# Nanobody substitutions against a heavy metal transport/detoxification protein

The target is a heavy metal transport/detoxification protein from Propionibacteriaceae.

Target sequence: MKSKYVVTGMTCGHCVNHVTEEVSALPGVRKVKVKLDDGSMAITSAEPIDFDAIKAAVTEAGEDYQVQPA

Starting nanobody, numbered sequentially along the chain: QVQLVESGGGSVQAGGSLRLSCAASGKTFSINSYGWFRQAPGKEREGVAALNRRGTRTYYADSVKGRFTVSLDNAKNTVYLQMNSLKPEDTALYYCAAQDHYSKDLDDAKEYEYWGQGTQVTVSA

Folding the sequences together gives this model.
Amino acid sequence: MKSKYVVTGMTCGHCVNHVTEEVSALPGVRKVKVKLDDGSMAITSAEPIDFDAIKAAVTEAGEDYQVQPA
Amino acid sequence: QVQLVESGGGSVQAGGSLRLSCAASGKTFSINSYGWFRQAPGKEREGVAALNRRGTRTYYADSVKGRFTVSLDNAKNTVYLQMNSLKPEDTALYYCAAQDHYSKDLDDAKEYEYWGQGTQVTVSA
């Protein structure tokens, strides 16, 4: 299953790594692709992932980051 | 750009051990996954092991679980593959690979952006 999001507030490569690390730790996640240029985030998982869990992971990576479904 | 250089290949007898090294250089801060792949003559390339950017989550093919250990030395930007209890079936060209994204999927070689040239491992009976 593939889910798509937009993350705002990331300004550098380290931001992308932090978001990737926190989101990849969520249960059931198999792949995470995050791009700095457009803020896109694609998640591949065995099951649907609760959006609230995704928001919490992104907030853990940086309090100023925001995420919305694409 | 990221460059990957493998070393540590060679010939050993069955039951022996080898440690492969993969030195990463260039813009390595962008890497979020490393993987080891192998290809034997007449076979498709297969994933052997993978780990995340921090080296804290590791994944193995069933055929090597319990015998191979993948690890990362962040200070040296070097990934290792410790291969124990080697079998003739482990004979292959071993490749180090890296990608900018996270993946635990060993079957997804096309997702890896950076590849080394490979190091040969030969295990004789």

All structures and binding outcomes described here come from computation, and none is an experimental measurement.

## Step 1: F29Y

F29Y, in the binder's CDR1, ranks about level with the starting design and is not kept. The substitution adds a hydroxyl to an aromatic ring. Neither version can be placed reliably on the target, so the step says little about what this position needs.

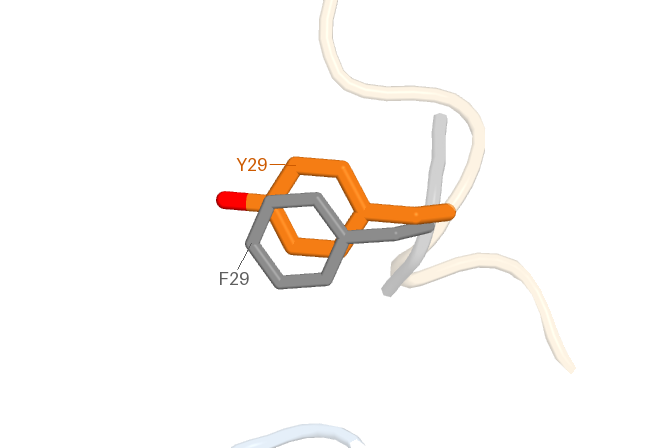
Close-up of F29Y, with the old side chain gray and the new one orange; target residues, blue in these views, are too distant to be drawn here. These views use one predicted model apiece and draw its polar contacts as dashes; a bond that most other predictions lack is treated as absent in the text.

## Step 2: Y102F and S103N

With Y102F and S103N in CDR3, the design ranks higher, and both substitutions are carried forward. A well-defined binding mode appears where there was none. Binder F102 rests against target S24, V29, R30, K31 and V32, while binder N103 lies against target K31.

The ring thus spans a helix and a neighboring strand, and its main chain hydrogen-bonds to that of target V32, as in β-strand pairing. This step alone cannot assign the gain to either substitution.

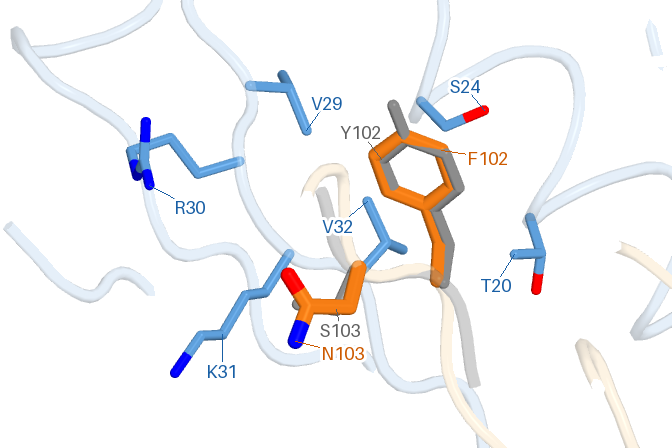
Y102F and S103N with target T20, S24, V29, R30, K31 and V32.

## Step 3: H101T and E111Y

Combining H101T and E111Y in CDR3 makes predicted binding much weaker, and the pair is dropped. Beforehand, binder H101 leans on target K33 and binder E111 forms a salt bridge with target K31. Afterward, the model finds no dependable placement. A ring and a negative charge both disappear from beside the target's lysines, and either loss could be responsible.

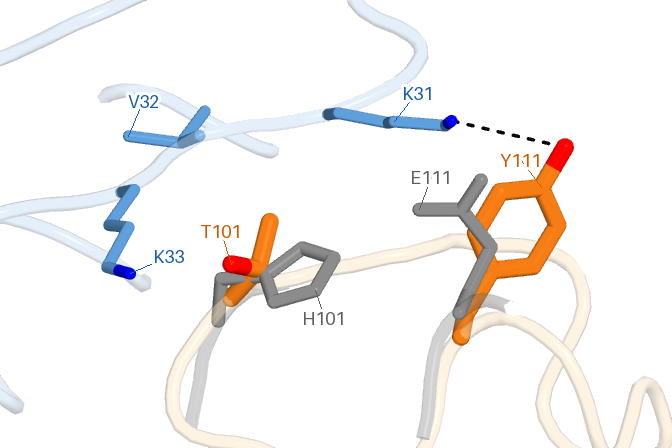
H101T and E111Y with target K31, V32 and K33.

## Step 4: Q99M

Q99M, near the start of CDR3, is predicted to be helpful and joins the best design so far. Neither glutamine nor methionine makes lasting contact with the target, so the contacts do not explain the gain. The more hydrophobic methionine may support the loop from within the nanobody.

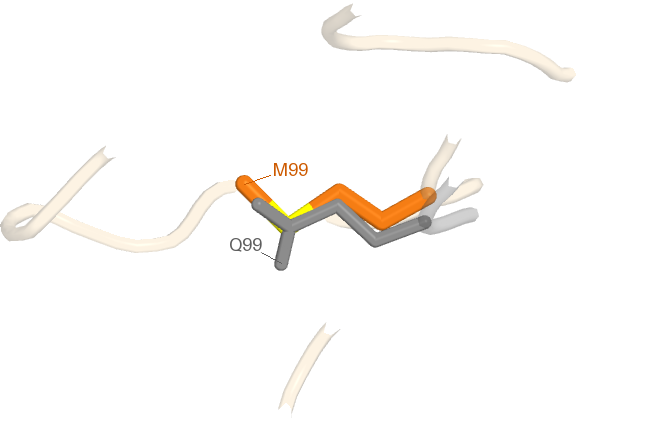
Q99M, with no target residue near enough to be drawn.

## Step 5: E111W

E111W ranks far below the best design so far and is discarded. The binder's glutamate pairs with target K31, whereas the tryptophan variant has no well-defined binding mode. Here a change at position 111 is sufficient by itself to do the damage. Lost charge, added bulk or both may be the cause, and the same could apply to the tyrosine in step 3.

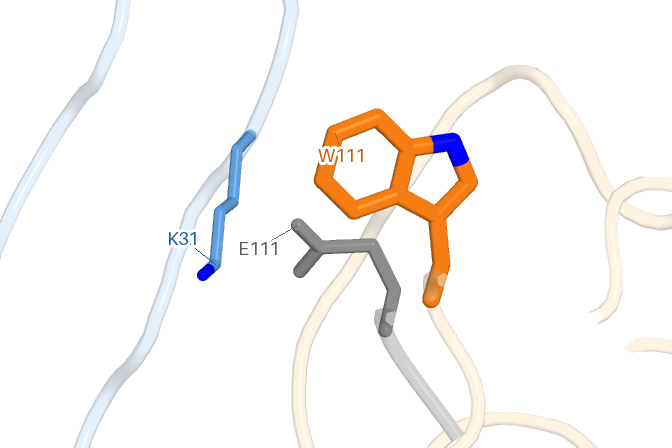
E111W with target K31.

## Step 6: F29S and R53K

Predicted binding is much weaker with F29S in CDR1 and R53K in CDR2, so neither is retained. Binder F29 sits against target G13 and hydrogen-bonds through its main chain to target N17. Serine only grazes G13 and loses that bond. At binder position 53, lysine makes fuller contact with target N17 than arginine does.

A large ring can cover the surface left open by a glycine, which makes F29S a plausible cause, but the effects are not separated.

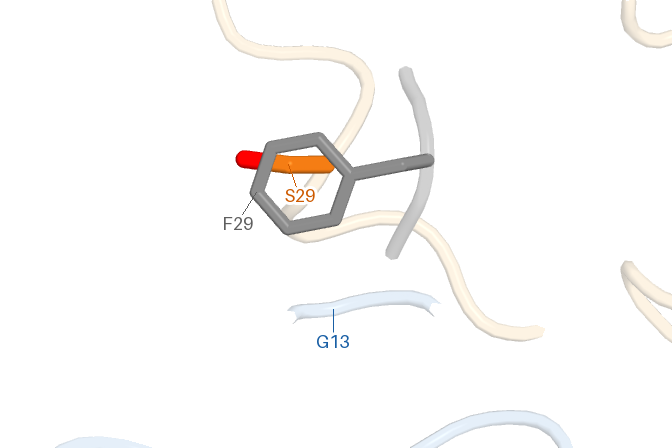
F29S with target G13.

## Step 7: F102Y and N103T

Together, F102Y and N103T are predicted to be very harmful and are not adopted. Binder F102 and N103 lie along the target strand around K31, and with their replacements the complex no longer settles into a reliable arrangement. One substitution restores the starting hydroxyl, and the other branches the side chain next to the backbone. Either could disturb this segment of CDR3.

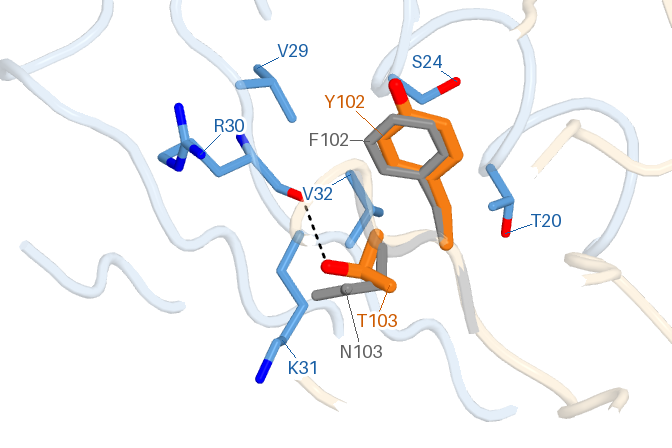
F102Y and N103T with target T20, S24, V29, R30, K31 and V32.

## Step 8: F102Y

On its own, F102Y is predicted to be harmless but brings no gain, so F102 stays. Tyrosine keeps the contacts with target S24 and V29 through V32, including the main-chain hydrogen bond to V32. The site evidently accepts either ring.

This points to N103T as the damaging substitution in step 7, at least alongside tyrosine. It also suggests that S103N matters in step 2, although that step precedes Q99M.

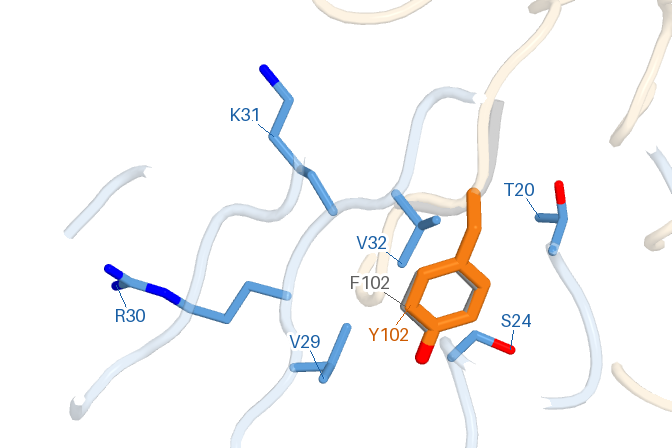
F102Y with target T20, S24, V29, R30, K31 and V32.

## Step 9: F29L

The F29L variant ranks lower and is set aside. Leucine loses both the packing of binder F29 on target G13 and the main-chain hydrogen bond to target N17, which it now only brushes. Hydrophobicity alone therefore seems insufficient. The size and flat shape of phenylalanine may hold CDR1 where its backbone can reach N17, consistent with the loss of the same bond in step 6.

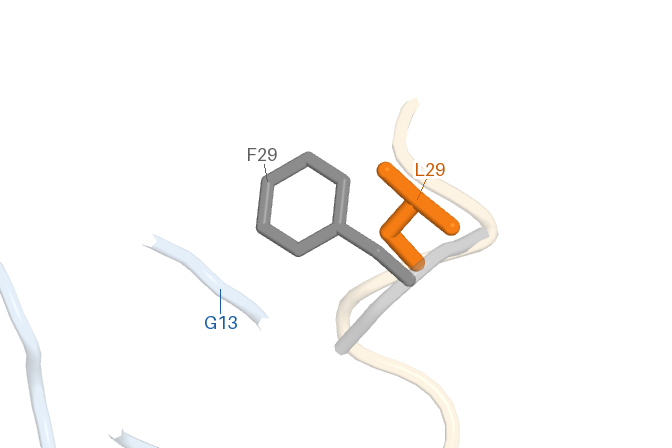
F29L with target G13.

## Step 10: F102D

F102D greatly weakens predicted binding and is rejected. The binder's ring covers the patch between target S24 and V32, but with aspartate no convincing complex forms. Although target R30 and K31 are positive, a short, charged side chain is probably a poor match for the neighboring valines and is costly to shield from water. Given the tolerance for tyrosine, this position appears to need a broad nonpolar face.

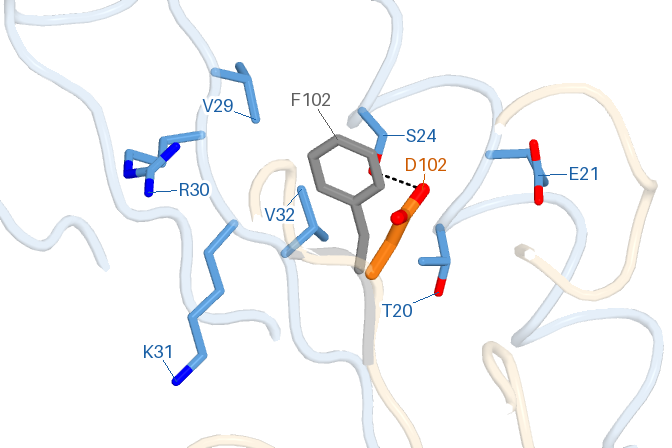
F102D with target T20, E21, S24, V29, R30, K31 and V32.

## Step 11: R54K and N103Q

A design carrying R54K in CDR2 and N103Q in CDR3 ranks far lower and goes no further. Binder R54 forms a salt bridge with target E21, and binder N103 contacts target K31. The new variant cannot be positioned with confidence, even though it keeps both the positive charge and the amide. The longer glutamine would fit the sensitivity already seen at position 103, but a contribution from lysine cannot be excluded.

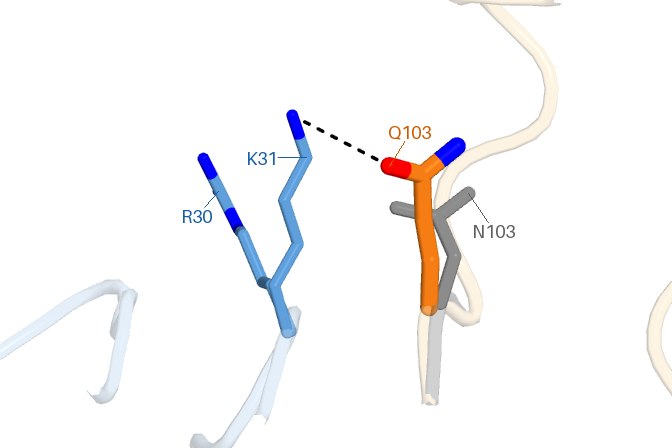
N103Q with target R30 and K31.

## Step 12: R54H

R54H leaves predicted binding essentially unchanged, and the best design so far keeps arginine. Histidine still lies against target E21 but, being shorter and mostly uncharged, forms no salt bridge. That ion pair therefore appears dispensable. This shifts suspicion in step 11 toward N103Q, although lysine at position 54 is not tested alone.

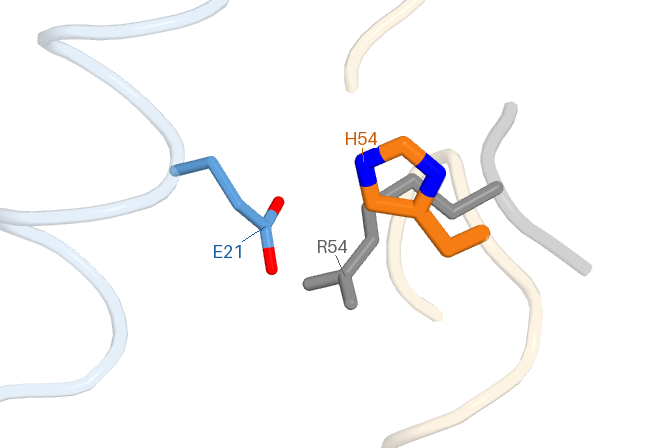
R54H with target E21.

## Step 13: S30D

In CDR1, S30D is predicted to be harmful and is not carried forward. Binder S30 lightly touches target N17, whereas aspartate skims target V34, K35 and L36. New contacts arise elsewhere: binder K27 forms a salt bridge with target D37, binder R54 meets target N17, and binder D100 packs against target K33.

However, binder F29 loses its main-chain hydrogen bond to target N17. CDR1 seems to shift, and the added contacts apparently fail to compensate.

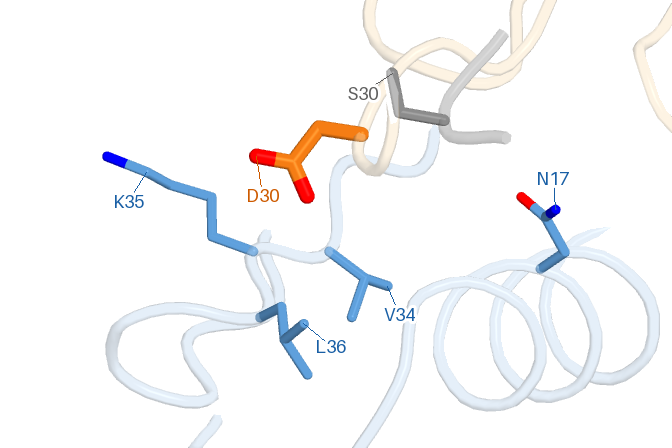
S30D with target N17, V34, K35 and L36.

## Step 14: D105S

D105S, in CDR3, ranks much lower, so aspartate remains. Binder D105 forms a salt bridge with target R30, and the serine variant has no reliable placement. Serine is polar but cannot balance the arginine's charge. This ion pair probably helps align CDR3 with the target strand, and it appears far more important than the one removed in step 12.

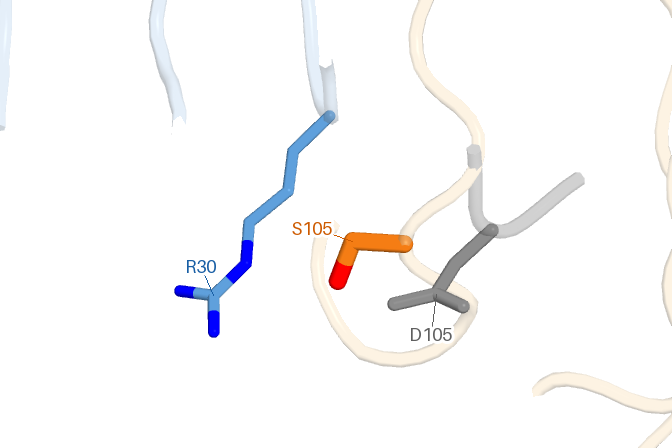
D105S with target R30.

## Step 15: D100E and E111T

The CDR3 pair D100E and E111T gives much weaker predicted binding and is abandoned. Binder D100 and E111 form salt bridges with target K33 and K31, respectively, and replacing them leaves the binding mode undefined. D100E lengthens an acid, while E111T removes one. Every tested loss of E111 accompanies a large drop, which suggests a role for its charge, but the effect of D100E is unresolved.

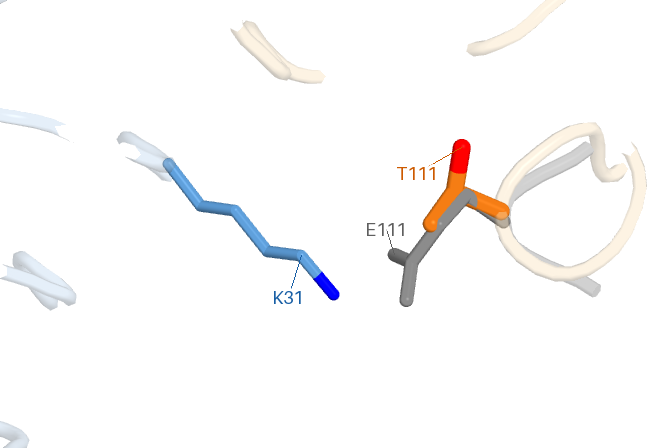
E111T with target K31.

## Step 16: H101Y

With H101Y in CDR3, predicted binding is stronger, and this variant becomes the best design so far. Histidine contacts target K33, while tyrosine reaches both K33 and V32. The larger ring plausibly covers more of the strand, including the lysine's hydrocarbon stem.

CDR2 adjusts as well. Binder R57 gains a hydrogen bond to the backbone of target E21, and binder R54 gives up its salt bridge to that residue, again suggesting that the bridge is optional.

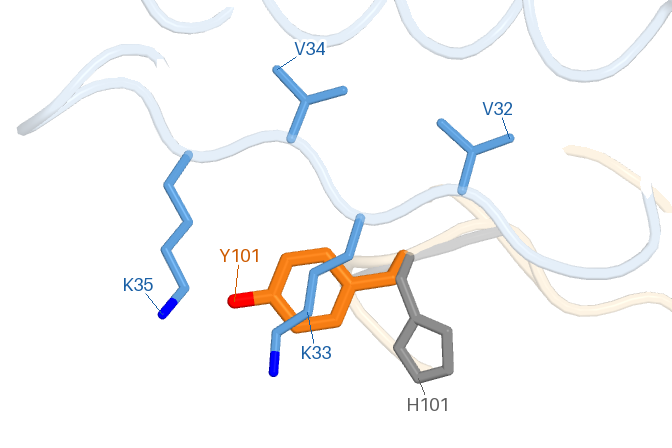
H101Y with target V32, K33, V34 and K35.

## Step 17: Y101F and D105E

Y101F with D105E ranks about the same as the best design so far, which stays unchanged. Binder F101 keeps the contact with target K33 but not with V32. Binder E105 preserves aspartate's packing and salt bridge with target R30, and binder E111 gains a salt bridge with target K33.

Set against D105S, this suggests that charge matters more than length at position 105. Small opposing effects of the paired substitutions remain possible.

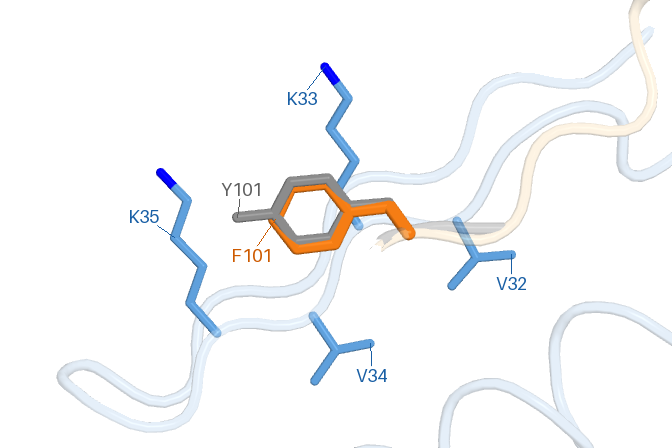
Y101F with target V32, K33, V34 and K35.

## Step 18: R53V

R53V, in CDR2, is predicted to be strongly harmful and is not kept. Binder R53 rests on target N17, but the short valine makes no sustained contact. Binder N32 also loses its hydrogen bond to target N17 and its packing on T20, and binder N52 loses its hydrogen bond to target E21.

Salt bridges return between binder R54 and target E21 and between binder E111 and target K31, without rescuing the design. Arginine's length and polarity probably support the surrounding network on the target helix.

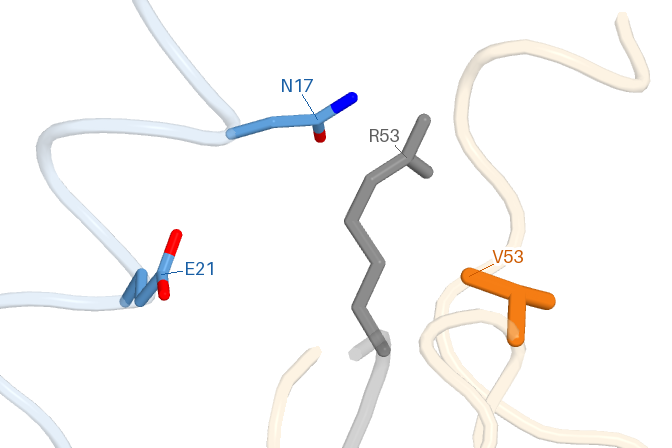
R53V with target N17 and E21.

## The final design

The best design overall is the one from step 16, carrying Q99M, H101Y, Y102F and S103N. It ranks far higher than the start, and its interface is predicted with moderate confidence.

Final sequence: QVQLVESGGGSVQAGGSLRLSCAASGKTFSINSYGWFRQAPGKEREGVAALNRRGTRTYYADSVKGRFTVSLDNAKNTVYLQMNSLKPEDTALYYCAAMDYFNKDLDDAKEYEYWGQGTQVTVSA

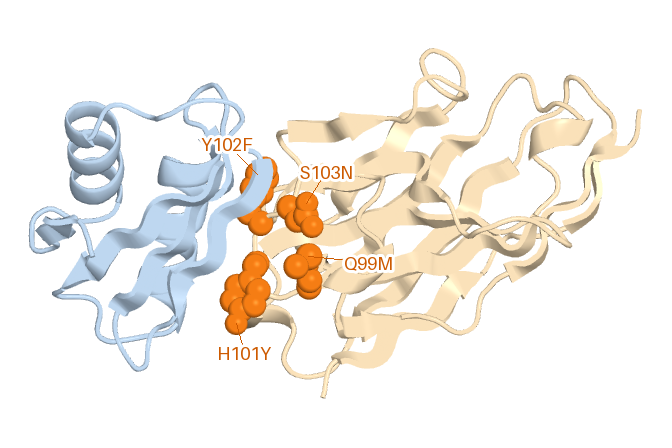
The final complex, with the target pale blue, the binder pale orange and the side chains that differ from the start as orange spheres.

## What the predictions favor

Along the target strand from R30 to K33, the predictions favor aromatic and acidic residues in CDR3. Binder position 102 takes phenylalanine or tyrosine, and its main chain pairs with target V32, as that of binder K104 does with target R30. Position 101 does better with tyrosine than histidine and appears to accept phenylalanine. Asparagine is preferred at 103, and methionine helps at 99 without steady target contact.

Binder position 105 needs an acid facing target R30, and binder D108 pairs with target K31. Binder E111 is also worth retaining, although its salt bridge is not a steady feature of the final model.

On the target helix from N17 to A25, the predictions favor mostly polar contacts. Binder F29, through its backbone, joins N32 and R53 in engaging target N17. Binder N52 and R57 bond to target E21, with R57 also reaching target S24 and A25. Of these, the substitutions support a ring at 29 and a long polar side chain at 53, while the others are untested. Neighboring position 54 tolerates histidine.

The binder changes to avoid are leucine at 29, aspartate at 30 or 102, valine at 53, threonine at 103, and loss of the acid at 105 or 111. Added salt bridges do not offset the predicted losses in variants that break the hydrogen bonds to target N17.